Designing a minibinder against a Silvanigrella transglycosylase SLT domain protein

The target was a transglycosylase SLT domain-containing protein from Silvanigrella, possibly just one domain of it. The site was a mostly helical surface with a short loop, mixing hydrophobic, polar and charged side chains.

Target sequence: MLDLISIAALCAPNVATDTILSIIKTESNGNHLVINDNTTRSSYKPVTKDDAINMSFILIKKGHNLDFGLMQINLVNAKKFHLTLNNLFDPCENIKVGAKILTDNFIKTSRENSNEQIALLKAVSMYNTGSSHKGFSNGYVKKVLGNAKIIKLPPDYSEKVID

Starting binder, 90 residues: MSEKEYKKRKKLLKKAKKAFGLIDTALLADIAFKGIGGKVSKKEAKKQRKKLMKTKAYKKFRKAYEKLNGKKPTEDEVLSDIVFFKLIEE

This is the structural model for those sequences.
């Protein structure tokens, strides 16, 4: 069984653990092997990492647009960061990349917003859409916030925004 | 992800292109995934996999892969990443 609280804390130490876990819940419901196919609007949940990798190769060969693993890393970002399918289906490596994307977004939104919570929500919107505003109108930010409310952590995990 | 990790991944991609760039991608997929590439039979894929793994090019790449990732990889991990590197460069 995956201990996502521990993995998120270790692999994304600069982002509040409840933020990482809320995005994971929203994106994959905690399943590190999930593949979402944006081309066909299909979701796949292979039982093993080998099956996930095999299915991914088939879909990539067809030219499909895919999101991978816990934080649903898109193939475009996987190529940008030189990630492999083994990395994408590894819980820690997937979280490291998702946290980097969110942090890069937060740096941009913090330049426009002195309020850290507003900047974070805009960064979460960017995580989904590339846009600081479209994730509000499509319901993504609301979904992440809703998941954050049901996640209960020890106090020392939940009091940071992003370092 | 650190800048150091990014550079290591980029370096590994370059090594894969150099070592395996001219090999048919469907054949590599058959080798990595036991016949899924559709180029050769399952039996022939198994034979070709053994041949590839004995080559100087594969052994050199596997050592670089292990060094950059910091742990001993499985054969399936190395081969699947080689195929992936070829696919994303198309």
């Amino acid at each position: 069984m995956l201990d996502l609280i521990s993995i998120a804390a270790l692999c994304a130490p600069n982002v509040a653990t409840d933020t990482i876990l809320s995005i994971i819940k929203t994106e994959s419901n905690g399943n590190h092997l999930v593949i979402n196919d944006n081309t066909t609007r299909s979701s796949y949940k292979p039982v093993t990492k080998d099956d996930a990798i095999n299915m991914s190769f088939i879909l990539i060969k067809k030219g499909h647009n895919l999101d991978f693993g816990l934080m649903q890393i898109n193939l475009v970002n996987a190529k940008k960061f030189h990630l492999t399918l083994n990395n994408l289906f590894d819980p820690c490596e997937n979280i490291k990349v998702g946290a980097k994307i969110l942090t890069d977004n937060f740096i941009k939104t913090s330049r426009e917003n002195s309020n850290e919570q507003i900047a974070l929500l805009k960064a979460v919107s960017m995580y989904n859409t590339g846009s600081s505003h479209k994730g509000f109108s499509n319901g993504y930010v609301k979904k992440v916030l809703g998941n954050a409310k049901i996640i209960k952590l020890p106090p020392d995990y939940s009091e940071k925004v992003i370092d | 992800m650190s800048e150091k990790e990014y550079k290591k991944r980029k370096k590994l991609l370059k090594k894969a292109k150099k070592a395996f760039g001219l090999i048919d991608t469907a054949l590599l997929a058959d080798i990595a995934f036991k016949g899924i590439g559709g180029k050769v039979s399952k039996k022939e894929a198994k034979k070709q996999r053994k041949k590839l793994m004995k080559t100087k090019a594969y052994k050199k790449f596997r050592k670089a892969y292990e060094k950059l990732n910091g742990k001993k990889p499985t054969e399936d991990e190395v081969l699947s990443d080689i195929v992936f590197f070829k696919l994303i460069e198309e």

All structures and effects on binding here were computed, and none was measured. The starting design could not be placed reliably on the target. Each trial modified the best design so far, called the parent sequence.

Trial 1 was S2→T + S80→R, and the predicted affinity improved. Binder T2, in the N-terminal loop, made no lasting contact, while R80 in helix 5 formed a salt bridge with target D50 and lay against I53. Arginine reaches much farther than serine and could plausibly have anchored the helix, though the replacements were not separated. Both were kept.

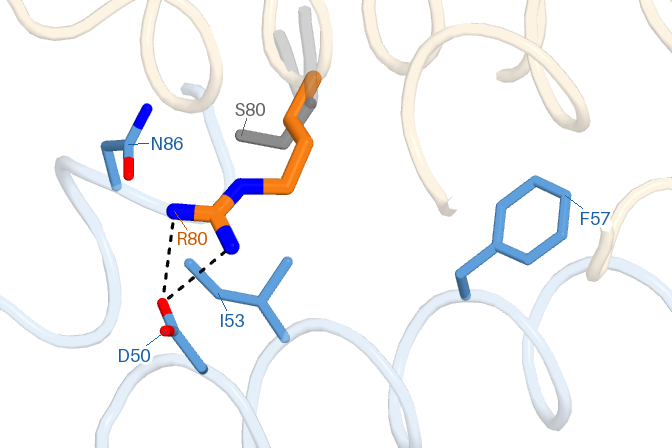
S80→R near target D50, I53, F57 and N86, with the old side chain gray, the new one orange and target residues blue. Here and below, any dashes link polar atoms that lie close in one sampled model; the discussion ignores those that don't recur across predictions.

Trial 2 combined Y6→F + F33→Q + F84→M. The predicted outcome was a large loss of affinity. Binder Y6 in helix 1 had touched target F81 and hydrogen-bonded to H82. F33 in helix 2 had covered target I53, N54 and F57, and F84 in helix 5 had sat among target I60, L75, L83, T84 and L85. With a hydroxyl and two rings removed, no dependable complex emerged, and any of these losses could have mattered. The parent sequence stayed.

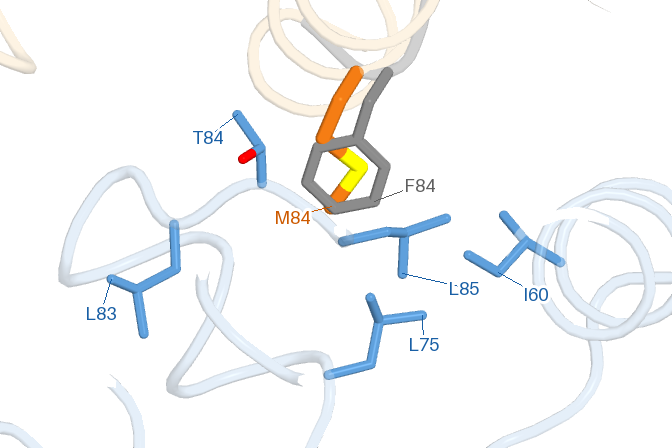
F84→M among target I60, L75, L83, T84 and L85.

In trial 3, F33→A + R62→K appeared to impair predicted binding severely. The binder again lacked a reliable placement. Its R62 in helix 4 had no steady contact and lysine preserved the charge, so the likelier cause was at position 33, where alanine could not cover target I53 and F57 as the ring had. Neither was kept.

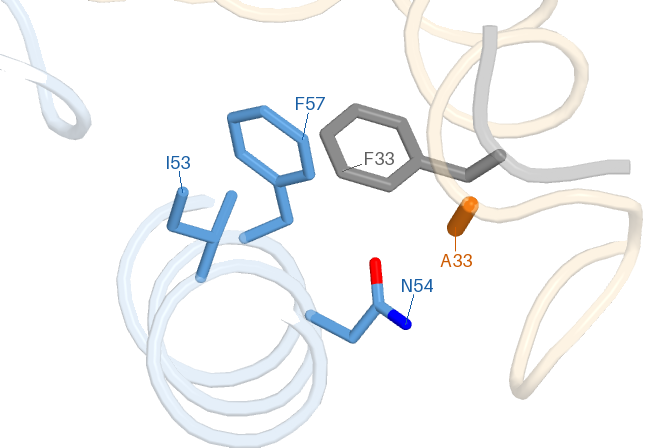
F33→A beside target I53, N54 and F57.

Trial 4 set L13→E + K34→N + L68→A against the parent sequence, and the variant was predicted to bind tighter. Binder L13 in helix 1 had simply rested on target H82, whereas E13 kept that contact and added a hydrogen bond. A carboxylate suits a histidine partner, which may explain the gain. Binder positions 34 (a loop) and 68 (helix 4) stayed clear of the target, although indirect effects were possible. All three carried forward.

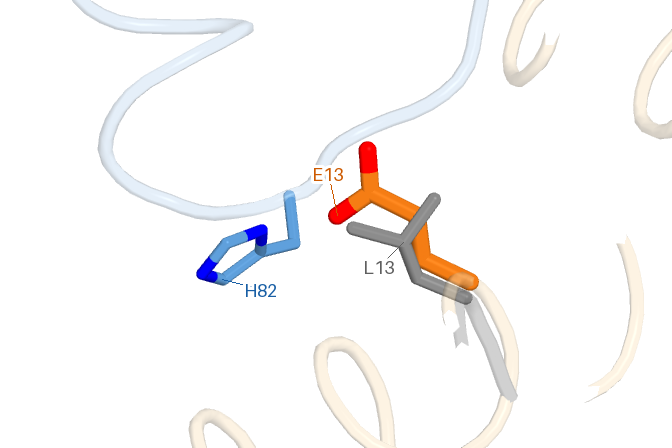
L13→E next to target H82.

The bottom line on trial 5, M1→D + F84→I, was much poorer predicted binding. The binder's terminal M1 had touched target F81 and made a backbone hydrogen bond with K96, but the variant had no trustworthy binding arrangement. Aspartate offers little nonpolar surface, and isoleucine, though hydrophobic, may have fitted the patch around target I60 and L75 less well than a flat ring. The pair was dropped.

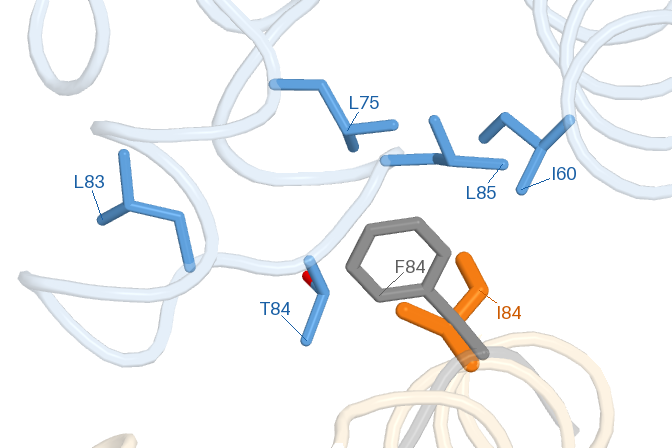
F84→I overlaid on the parent complex, with target I60, L75, L83, T84 and L85.

In trial 6, the E5→Q + E77→Q variant lost a great deal of predicted affinity. Binder E5 in helix 1 had formed a salt bridge with target K96, while neutral Q5 only grazed E93 and K96. In helix 5, Q77 retained the contact and backbone hydrogen bond to target N86. The missing charge pair may have contributed, but the contacts hardly explained so large a fall. Both were discarded.

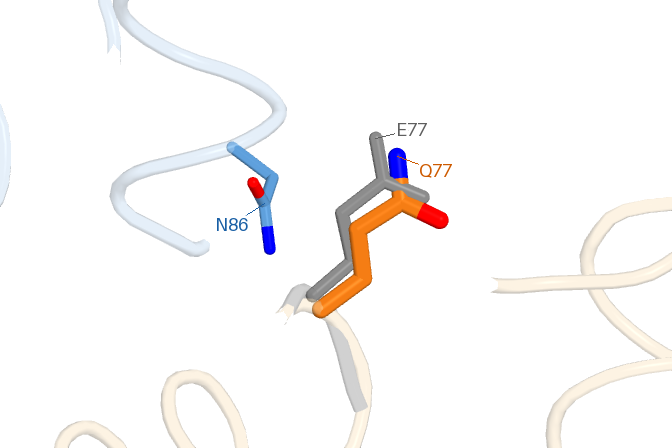
E77→Q beside target N86.

For the Y65→R + I88→D variant in trial 7, the computed affinity declined sharply. Binder Y65 in helix 4 had only brushed target N86, and I88 in helix 5 had leaned on K79. Aspartate might seem a good partner for lysine, yet no convincing complex formed. Isoleucine may have been using the lysine's nonpolar stem, or replacing Y65 may have disturbed the binder's fold. The parent sequence was unchanged.

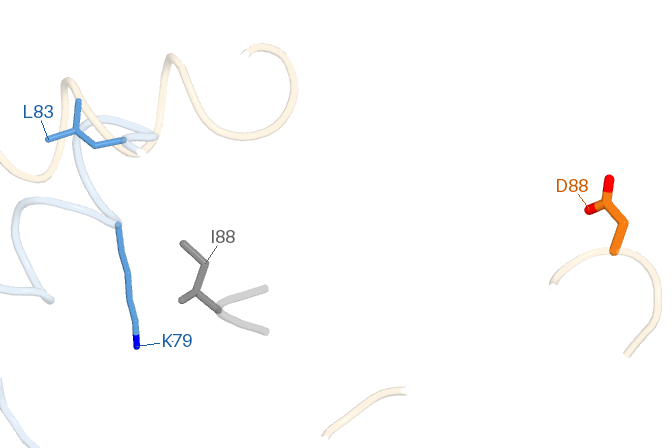
I88→D overlaid on the parent complex, near target K79 and L83.

Trial 8 was K10→S + F85→S. The prediction was a steep loss of affinity. Binder K10 in helix 1 had lain against target H82, and F85 in helix 5 against T84. Serines were probably too short to maintain these contacts with the target's loop, and the binder's position became uncertain. Neither carried forward.

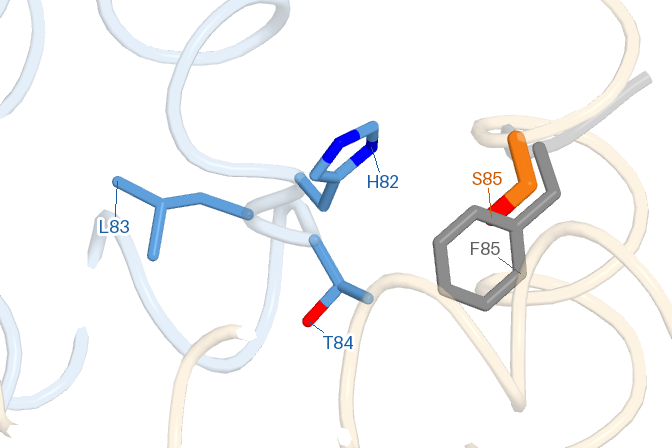
F85→S facing target H82, L83 and T84.

In trial 9, A26→E + A29→M appeared to improve predicted binding. Both sat in binder helix 2. E26 had no steady contact at this stage, while M29 touched target F57 as alanine had, with more hydrophobic surface to offer. Binder R80 and F84 also gained contact with F57, and I36 lost contact with F57 and I58. Better enclosure of that target ring was a reasonable explanation, and both replacements were kept.

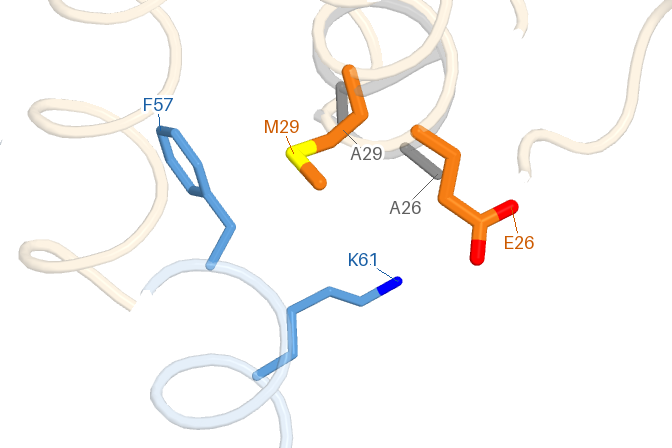
A29→M and A26→E with target F57 and K61.

Trial 10 compared T25→A + R80→Q with the parent sequence, and the variant was modelled as the tighter binder. Binder position 25 in helix 2 made no steady contact either way. Q80 exchanged arginine's salt bridge to target D50 for hydrogen bonds to D50 and N86, and touched I53 instead of F57. Elsewhere, binder N69 gained a hydrogen bond to target N87 and K71 a salt bridge to D90, although D76 came near the like-charged D50. A positive charge at position 80 thus seemed dispensable. Both carried forward.

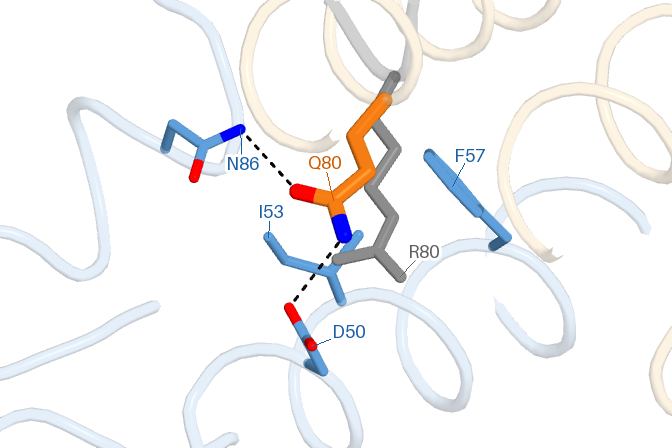
R80→Q among target D50, I53, F57 and N86.

The verdict on trial 11, K39→Y + N69→Q, was poorer predicted binding. Binder loop position 39 remained off the target, and Q69 in helix 4 still hydrogen-bonded to target N87. However, binder D81 lost its bond to the backbone of target N86, and E26 replaced M29 against target K61. The longer amide may have nudged the interface, but the cause was unclear. The pair was set aside.

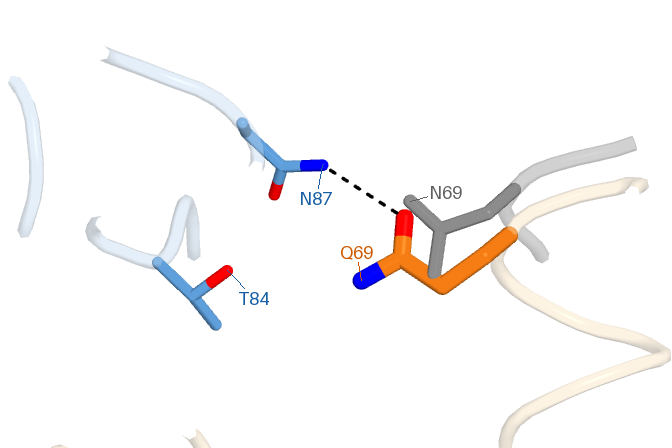
N69→Q near target T84 and N87.

In trial 12, the R9→L + F84→Y variant lost much of its predicted affinity. Binder R9 in helix 1 had touched target H82 and L83, hydrogen-bonded to N87 and formed a salt bridge with E93. Leucine could make neither polar interaction, and tyrosine brought a hydroxyl to a largely hydrophobic patch. Either could explain why the binder no longer settled reliably. Neither was kept.

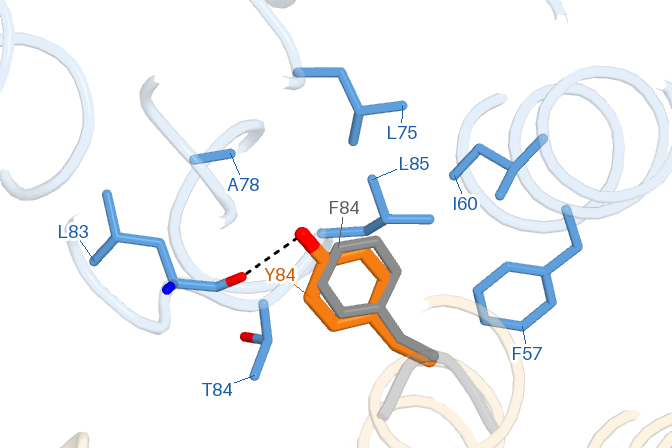
F84→Y among target F57, I60, L75, A78, L83, T84 and L85.

For R9→N + V83→I in trial 13, the computed affinity fell steeply. Binder N9 retained only the contact with target H82, while I83 in helix 5 touched F57 as valine had. The links from binder N69 to target N87 and from K71 to D90 also disappeared. Together with trial 12, this suggested that position 9 needed arginine's reach and hydrogen-bond donors, though it was never changed alone. The parent sequence stood.

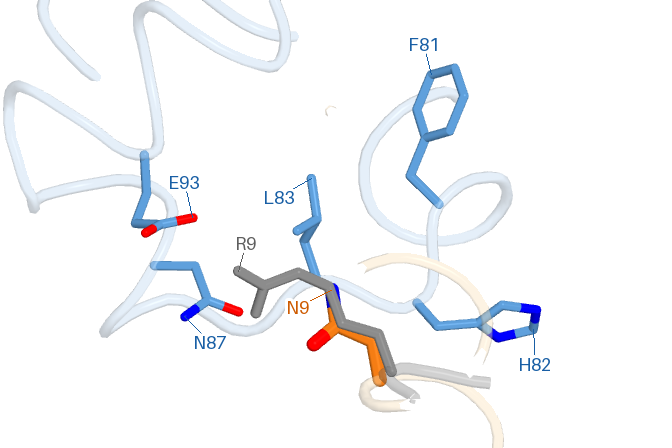
R9→N with target F81, H82, L83, N87 and E93.

Trial 14 combined M1→W + D81→H + F85→E. The predicted result was a major loss of affinity. Binder D81 in helix 5 had hydrogen-bonded to target T84 and N86, F85 had rested on T84, and M1 on F81. The variant found no credible placement. Bulky rings at positions 1 and 81, or a charge in place of F85, could each have been responsible. All were dropped.

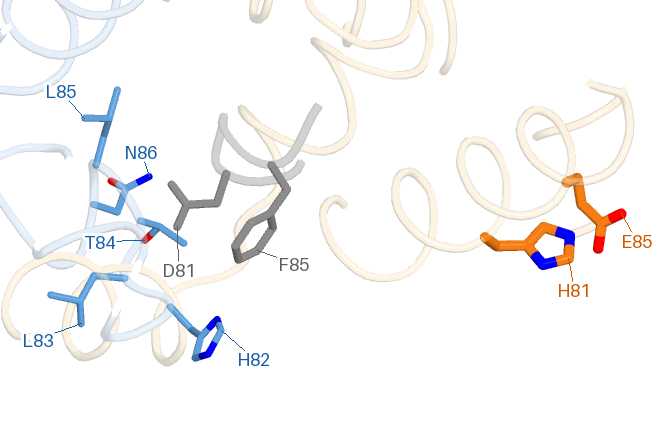
D81→H and F85→E overlaid on the parent complex, with target H82, L83, T84, L85 and N86.

In trial 15, I36→K + Q80→Y + D81→Q appeared to strengthen predicted binding. Binder loop position 36 had no steady contact before or after. Y80 gave up glutamine's hydrogen bonds and laid its ring against target D50 and I53. Q81 still touched target T84 but now hydrogen-bonded to the backbone of L85. Binder M1 moved from target F81 to K96, V97 and K100, and the salt bridges of E5 and R9 were lost. Broader surface contact may have outweighed the lost polar bonds. All three were kept.

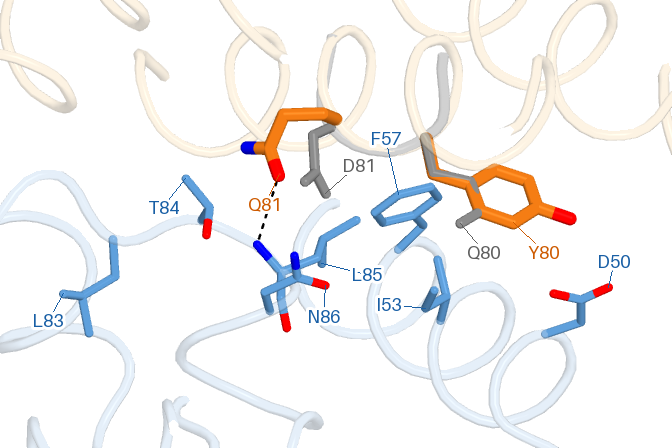
Q80→Y and D81→Q with target D50, I53, F57, L83, T84, L85 and N86.

That variant was the best overall, with a confidently modelled interface and far better predicted binding than the start. It carried S2→T + L13→E + T25→A + A26→E + A29→M + K34→N + I36→K + L68→A + S80→Y + D81→Q.

Final sequence: MTEKEYKKRKKLEKKAKKAFGLIDAELLMDIAFNGKGGKVSKKEAKKQRKKLMKTKAYKKFRKAYEKANGKKPTEDEVLYQIVFFKLIEE

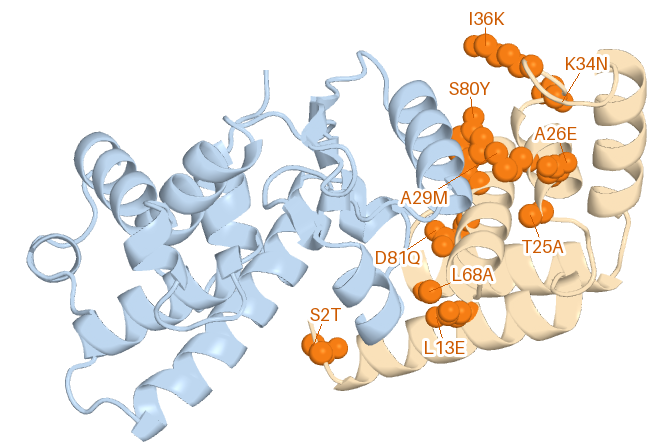
The final complex, with the target pale blue, the binder pale orange and side chains that differ from the start as orange spheres.

The predictions favored hydrophobic cover around target F57, supplied by binder M29, F33, V83, F84 and L87, with phenylalanine at 33 and 84. At the target's H82 loop they favored binder Y6, R9 and E13 as hydrogen-bonding partners, with the long K10 alongside. Binder position 80 accepted several large side chains reaching target D50 and I53, ending with tyrosine, and position 81 suited an aspartate or glutamine able to bond to the target's backbone. At the edges, binder E26 paired with target K61, I88 rested on K79, and M1 covered K96, V97 and K100.

Because replacements always came in groups, the cautions are inferences. The predictions argued against replacing binder F33, F84 or F85, shortening R9 or K10, putting aspartate at 1 or 88, and neutralizing E5 and E77 together.